The binder covers a mixed surface on its target, a putative secreted glycosyl hydrolase from Gammaproteobacteria. A helix with exposed nonpolar side chains runs into a stretch rich in aspartate, and a short strand lies alongside.

The target sequence is: MADYTEGLANANRFEPGIITAGQPTAAQLEAAQAQGVKTVVNLRSDGEMKDFDEAALVKKTGMNYVHIPVAGPNDINEANARLLDEALVPGALPALVHCGSANRVGALIAYRARFIQHKNDHESMGLGIVAGLDPDGSLLDAVAQKIG

The binder is a nanobody (VHH) of 126 residues, which starts as: EVQLVESGGGLVQPGGSLRLSCAASGRTSSINFMAWYRQAPGKGRELVAGITRKGVGLYADSVKGRFTISRDNAKNTLYLQMNSLRPEDTAVYYCAATRRRRISRLQLREGNYNYWGQGTLVTVSS

Co-folded model of the target and the binder:
């Protein structure tokens, strides 16, 4: 599949059908739709978005829009991990999962791997890192405590 | 600049063990991820294992459960403990380091590393 992620902030081909990234532009979201993306998962909090109405844009294109606000470590939890897992069922793919820089995306993916997919703590942290979790940041420390 | 110097390679029989070391010197505070790569004769370099600054290890499927990557921050040294060695593990092993803060599966390709060692030969043969 052609990679619609060229120029997309901090983009990662996390798994087949799942791209993780920082904030896409409106043009990048339209390109994602044109290349067959079915689902956009946005982890940014409501007060964080300023540039355009992402929900309205994504819905206008016909893609599924899933909003799971993650403001900080307390939002890396079982409820949000289950919402992410449900948004990523095979019928919903291909999917783009994003926040501002992919850091929170990586954090929630690590939690999902540990507690929803039942992987061990080492593998789960590795999946978070390759999905965008900052390997030198405080969110990594918080997630490591939760899953270890 | 960062310099990486590998040691610990050698000849070992199948089923044996070796421990590789990679001493890092220079401006090591800028390094966010370190890795071991290997290159068998006639093949391209492939990732063996990598480790984040905070100690999260990543492994190729071919070595998972047999190899352990670790680092000693006081000595600025990266290690690879290789157990249950097989003839197909025969290769030159390279230490690599990157300043990149984001680490994805695409970004773990060899072209994304800023610094490389000279390599140490591991031969697994009866």
């Amino acid at each position: 599949m052609a990679d619609y992620t060229e120029g997309l902030a901090n983009a990662n081909r996390f798994e087949p059908g799942i791209i993780t990234a920082g904030q896409p532009t409106a043009a990048q979201l339209e390109a994602a739709q044109a290349q067959g993306v079915k689902t956009v998962v946005n982890l940014r909090s409501d007060g964080e978005m300023k540039d355009f109405d992402e929900a309205a844009l994504v819905k206008k294109t016909g893609m599924n829009y899933v909003h799971i606000p993650v403001a900080g470590p307390n939002d890396i939890n079982e409820a949000n991990a289950r919402l992410l897992d449900e948004a990523l069922v095979p019928g919903a793919l291909p999917a783009l999962v994003h926040c501002g820089s992919a850091n929170r995306v990586g954090a929630l993916i690590a939690y999902r791997a540990r507690f929803i997919q039942h992987k061990n703590d080492h593998e789960s942290m590795g999946l978070g890192i390759v999905a965008g979790l900052d390997p030198d940041g405080s969110l990594l420390d918080a997630v490591a405590q939760k899953i270890g | 600049e960062v310099q990486l110097v590998e040691s610990g390679g050698g000849l070992v029989q199948p089923g044996g063990s070796l421990r590789l070391s990679c001493a890092a010197s220079g401006r090591t505070s800028s390094i966010n991820f370190m890795a071991w790569y290997r290159q068998a004769p006639g093949k391209g370099r492939e990732l063996v294992a990598g480790i984040t600054r905070k100690g999260v290890g990543l492994y190729a499927d071919s070595v998972k459960g047999r190899f352990t990557i670790s680092r000693d921050n006081a000595k600025n040294t990266l290690y690879l403990q290789m157990n249950s060695l097989r003839p197909e593990d025969t290769a030159v092993y390279y230490c690599a380091a990157t300043r990149r803060r984001r680490i994805s599966r695409l970004q773990l390709r060899e072209g994304n590393y800023n610094y490389w060692g000279q390599g140490t030969l591991v031969t697994v043969s009866s």

Every structure, contact and binding effect described here comes from prediction, and none has been measured. Residues are numbered sequentially along each chain, without an antibody numbering scheme. Each variant carries one substitution and is compared with the template, meaning the best design so far. The first template is the starting design, which cannot be placed on the target with confidence.

After S104→T in CDR3, the binder is predicted to bind tighter. It now has a defined position, with T104 resting against N12 on the target's strand. Threonine keeps the hydroxyl of serine and adds a methyl group, which may help packing, although there is no reliable starting pose for comparison. This variant becomes the template.

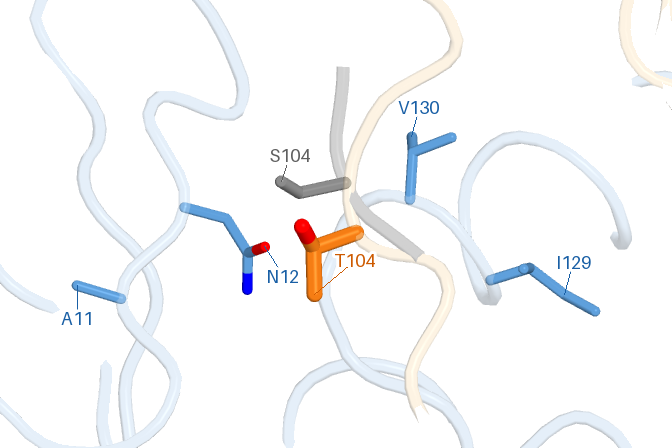
S104→T near target A11, N12, I129 and V130, with the old side chain in gray, the new one in orange and target residues in blue. Each close-up shows one of several predicted models, with close polar atoms joined by dashes; a bond that most other predictions lack is treated as absent in the text.

Under K54→N in CDR2, predicted binding to the target is far worse. In the template, K54 lies against target D136 and L140 and forms a salt bridge with D141. Asparagine is short and neutral, so it probably supplies neither the reach nor the charge, and the variant has no dependable pose. K54 stays.

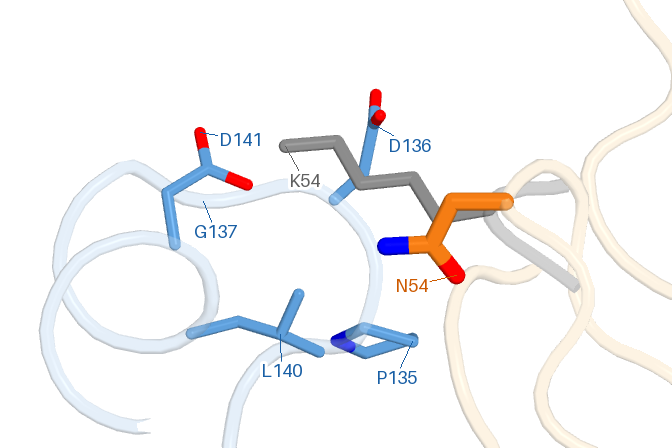
K54→N, laid onto the template's pose, with target P135, D136, G137, L140 and D141.

With R102→L introduced in CDR3, the computed affinity for the target falls sharply. R102 donates a hydrogen bond to the backbone of target G132, which a leucine side chain cannot do. Losing that anchor may be why the binder's placement becomes uncertain. The template keeps its arginine.

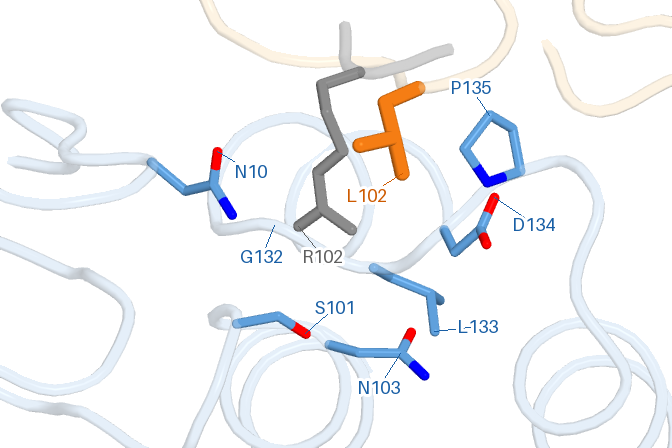
R102→L beside target S101, N103 and the loop from G132 to P135.

After K54→R, the binder is expected to bind more loosely. Arginine preserves the positive charge that pairs with target D141, and the setback is smaller than with asparagine, yet no clear pose emerges. Charge seems to be only part of the requirement: the broad guanidinium group may fit beside target D136 and L140 less well than the compact amine of lysine. Lysine is retained.

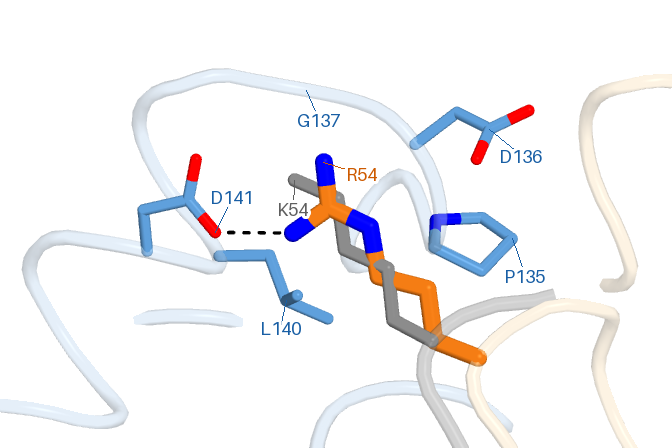
K54→R among target D136, L140 and D141.

Under V56→T in CDR2, modelled binding is much worse. V56 sits on a hydrophobic patch formed by M125 and I129 of the target's helix. Threonine has nearly the same shape but exchanges a methyl for a hydroxyl, and the complex is no longer well defined. Burying a polar group without a partner is the likely cost, and valine remains.

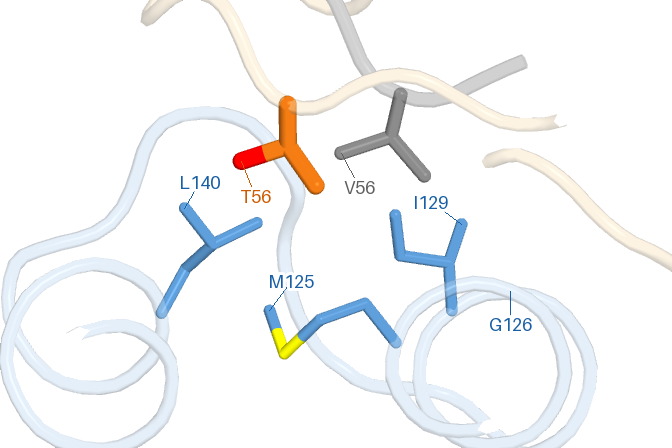
V56→T facing target M125, G126, I129 and L140.

With R53→P introduced in CDR2, the expected affinity drops steeply. R53 only grazes target D136, so that contact hardly explains why the variant lacks a trustworthy pose. Proline restricts the backbone and removes its amide hydrogen, and it may distort the loop that presents K54 and V56. The substitution is set aside.

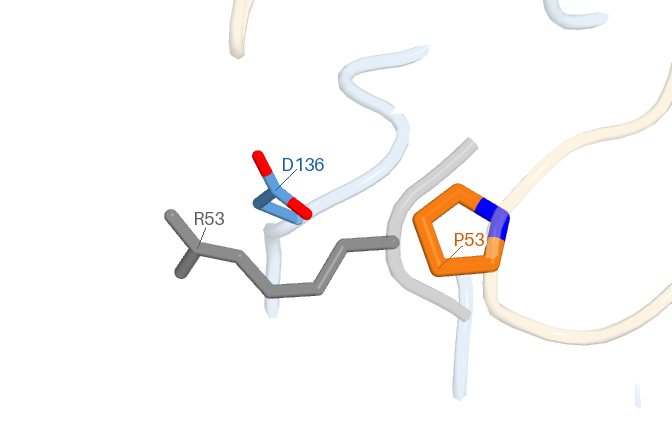
R53→P next to target D136.

After V56→A, the binder is predicted to bind far more loosely. Alanine is nonpolar but probably too short to reach target M125 and I129 as valine does, and the binder finds no settled position. Together with the threonine result, this suggests that the site needs both hydrophobicity and some bulk. The template is unchanged.

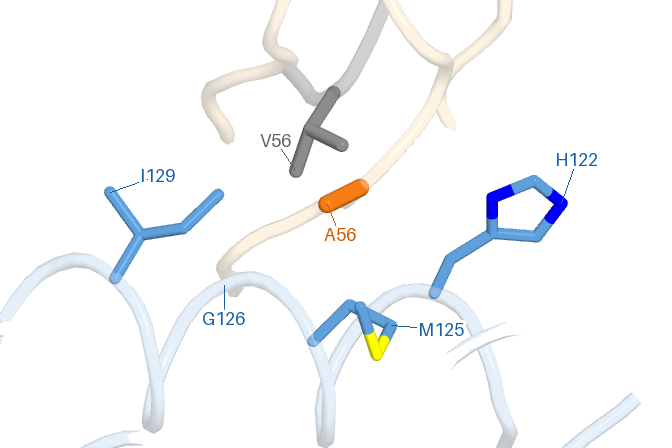
V56→A opposite target H122, M125, G126 and I129.

Under R99→P in CDR3, predicted binding is better. Neither arginine nor proline makes a lasting contact with the target here, but the binder's R105 now leans on target F14. The effect appears indirect: proline may hold CDR3 in a shape that brings its later residues toward the strand. P99 joins T104 in the template.

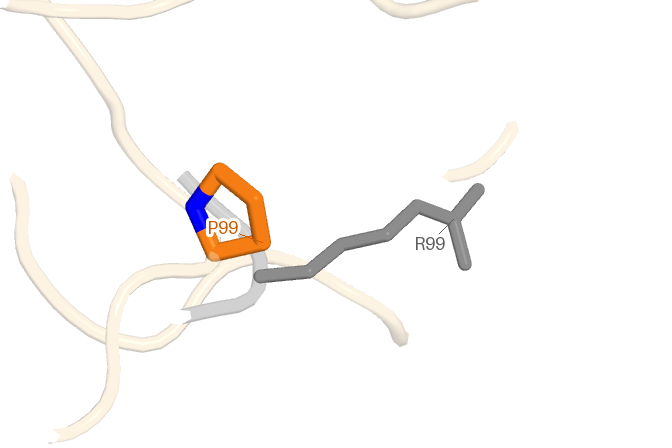
R99→P, with no target residue near enough to be drawn.

With L58→Y introduced in CDR2, the computed affinity falls a long way. L58 lies over target G126, where the absence of a side chain lets the binder approach the helix closely. A rigid, bulky tyrosine ring may not fit that space, and the variant cannot be placed reliably. L58 is kept.

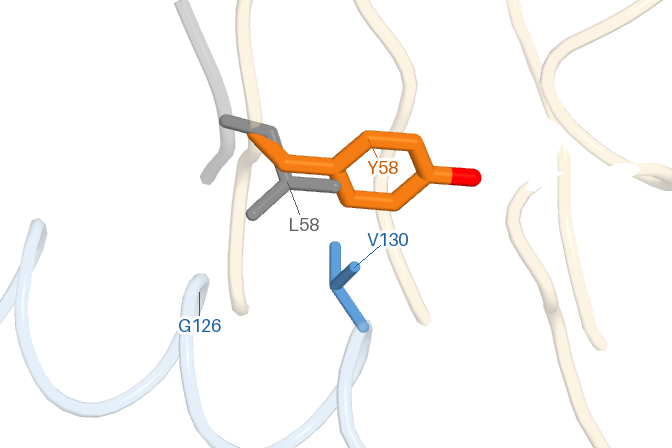
L58→Y over target G126 and V130.

After T104→L, the binder is expected to bind more loosely. Leucine still touches target N12 and also reaches N10, while the binder's R102 gains a hydrogen bond to the backbone of target S101. These contacts do not explain the decline, a reminder that added contacts need not improve a design. The template keeps T104.

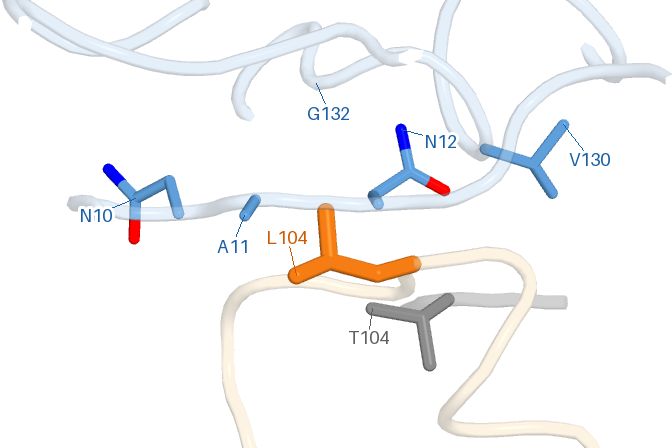
T104→L with target N10, A11, N12, V130 and G132.

Under R53→L, modelled binding is essentially unaffected. Leucine brushes target D136 as lightly as arginine does, and that aspartate gains a hydrogen bond from the binder's N32 and a salt bridge from its R101. Arginine thus seems dispensable here, which supports reading the proline result as a backbone effect. With no clear gain, R53 stays.

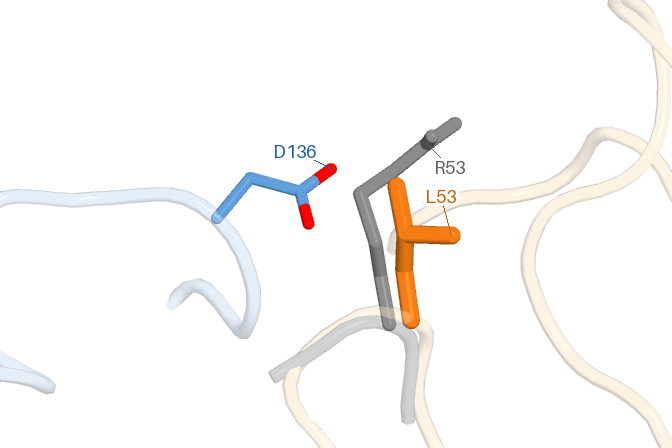
R53→L next to target D136.

With L58→Q introduced, the expected affinity drops heavily. Glutamine is close to leucine in size, but it puts a polar amide where leucine covers target G126, and the pose becomes doubtful. Since tyrosine also fares badly, the position appears to prefer an aliphatic side chain. Leucine remains.

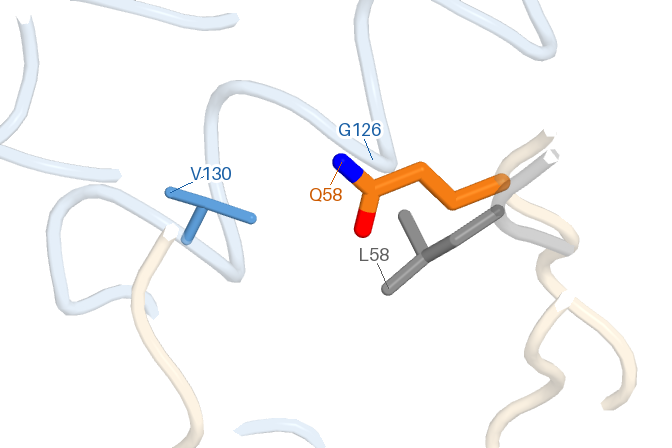
L58→Q over target G126 and V130.

After L106→D in CDR3, the binder is predicted to bind tighter. Leucine has no persistent partner on the target, whereas aspartate forms a salt bridge with R13 on the target's strand. The binder's L58 also gains contact with target V130. The benefit plausibly comes from giving an idle position a charge opposite to that of its neighbor across the interface. D106 enters the template.

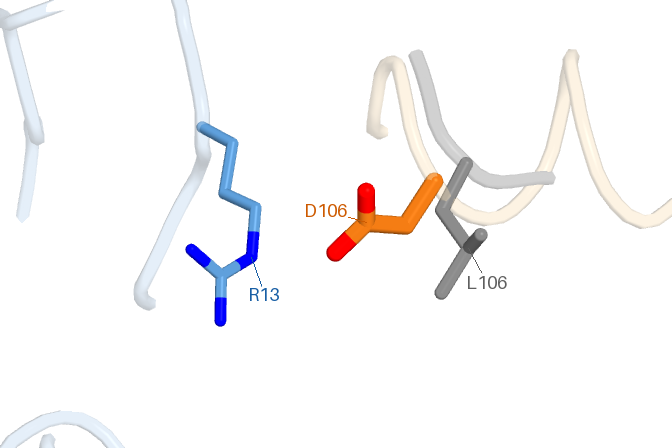
L106→D beside target R13.

Under V56→I, predicted binding is about the same. Isoleucine keeps the contacts with target M125 and I129, and with its extra carbon it extends to L140. It shares the branched, nonpolar character of valine, which probably explains why it is tolerated. The longer reach brings no evident benefit, so V56 stays.

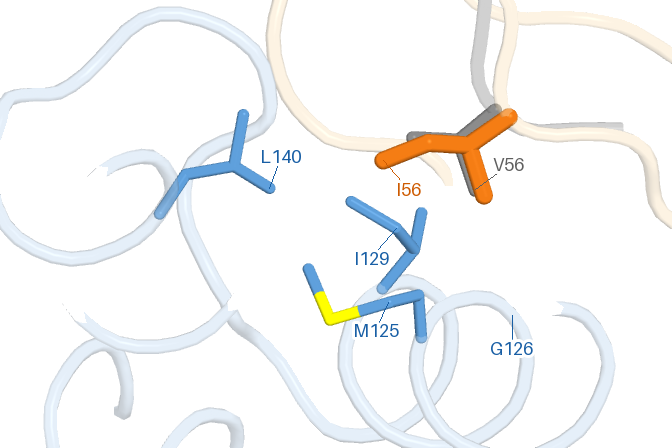
V56→I facing target M125, G126, I129 and L140.

With V56→Y introduced, the computed affinity falls. Tyrosine also touches target M125, I129 and L140, but the binder's K54 loses its own contact with L140. The ring seems to cover the hydrophobic patch at its neighbor's expense, a milder penalty than that of alanine or threonine. Valine is again retained.

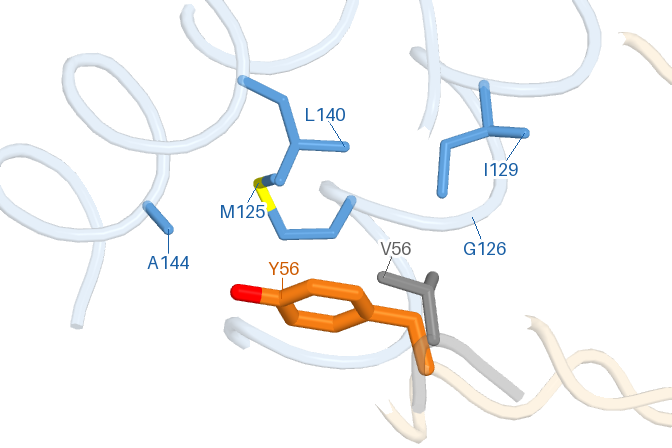
V56→Y facing target M125, G126, I129, L140 and A144.

After R101→D in CDR3, the binder is predicted to bind much more loosely. R101 forms a salt bridge with target D134 and lies against D136. Aspartate would face both with a charge like their own, and repulsion is a reasonable explanation for the lack of a convincing pose. An acid suits position 106, opposite an arginine, but the template keeps R101 opposite this acidic loop.

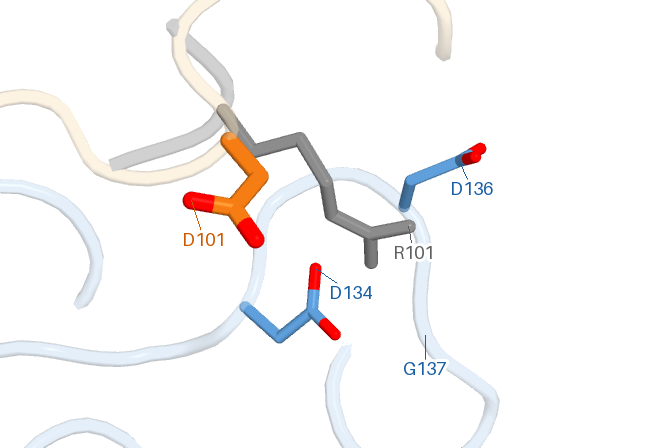
R101→D near target D134, D136 and G137.

Under T104→S, predicted binding is better. Serine rests against target N12 just as threonine does, so the contacts offer no explanation. This reverses the first substitution, but in a CDR3 that now contains P99 and D106, which may have changed what fits best at 104. A preference found in one template need not hold in a later one. S104 is carried forward.

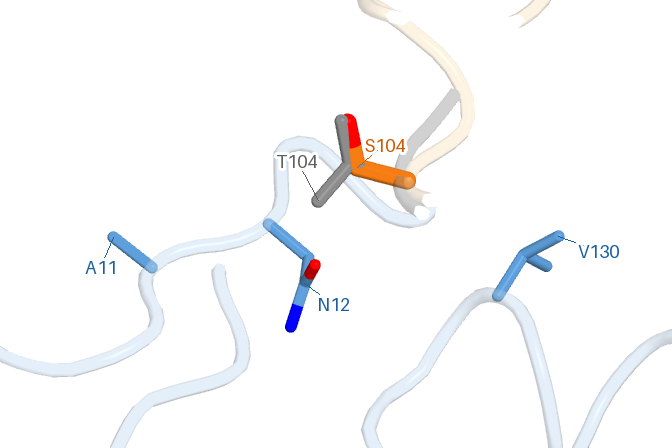
T104→S near target A11, N12 and V130.

This variant is the best design overall. It differs from the start only by R99→P and L106→D, has a confidently modelled interface, and is predicted to bind far better.

Its sequence is: EVQLVESGGGLVQPGGSLRLSCAASGRTSSINFMAWYRQAPGKGRELVAGITRKGVGLYADSVKGRFTISRDNAKNTLYLQMNSLRPEDTAVYYCAATPRRRISRDQLREGNYNYWGQGTLVTVSS

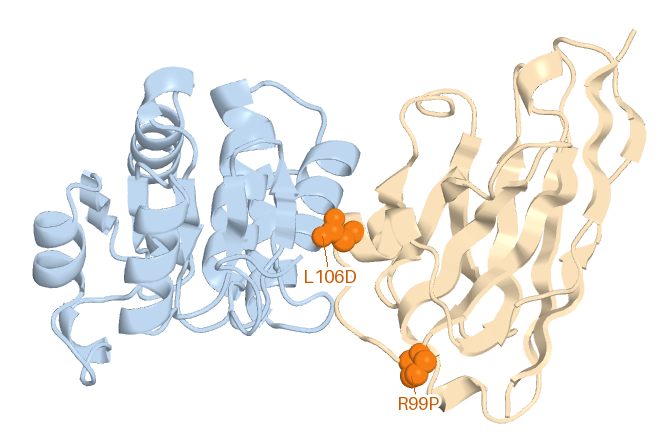
The final complex, with the target in pale blue, the binder in pale orange and the side chains from R99→P and L106→D as orange spheres.

The predictions favor a binder that matches each part of this surface separately. On the target's helix, they favor medium-sized aliphatic side chains: valine or isoleucine at binder position 56 against M125 and I129, and leucine at 58 against G126, I129 and V130. The binder's T52 also touches target I129 and P135, and framework K64 pairs with target E123, though no variant tests either.

Along the acidic stretch, they favor long, positive side chains, with K54 paired to target D141, R101 paired to target D134 and D136, and R102 bonded to the backbone of target G132. R53 also bridges to target D136 in the final design, although leucine serves about as well in an earlier template. At the strand, they favor D106 opposite target R13, with R105 on target F14 and a small residue at 104 against target N12. Serine is preferred there once D106 and the indirectly helpful P99 are present.

The substitutions to avoid, by these predictions, are polar or aromatic residues at 56 and 58, alanine at 56, proline at 53, leucine at 104, and loss of the positive charge at 54, 101 or 102. At 54, even arginine is expected to be a poorer fit than lysine.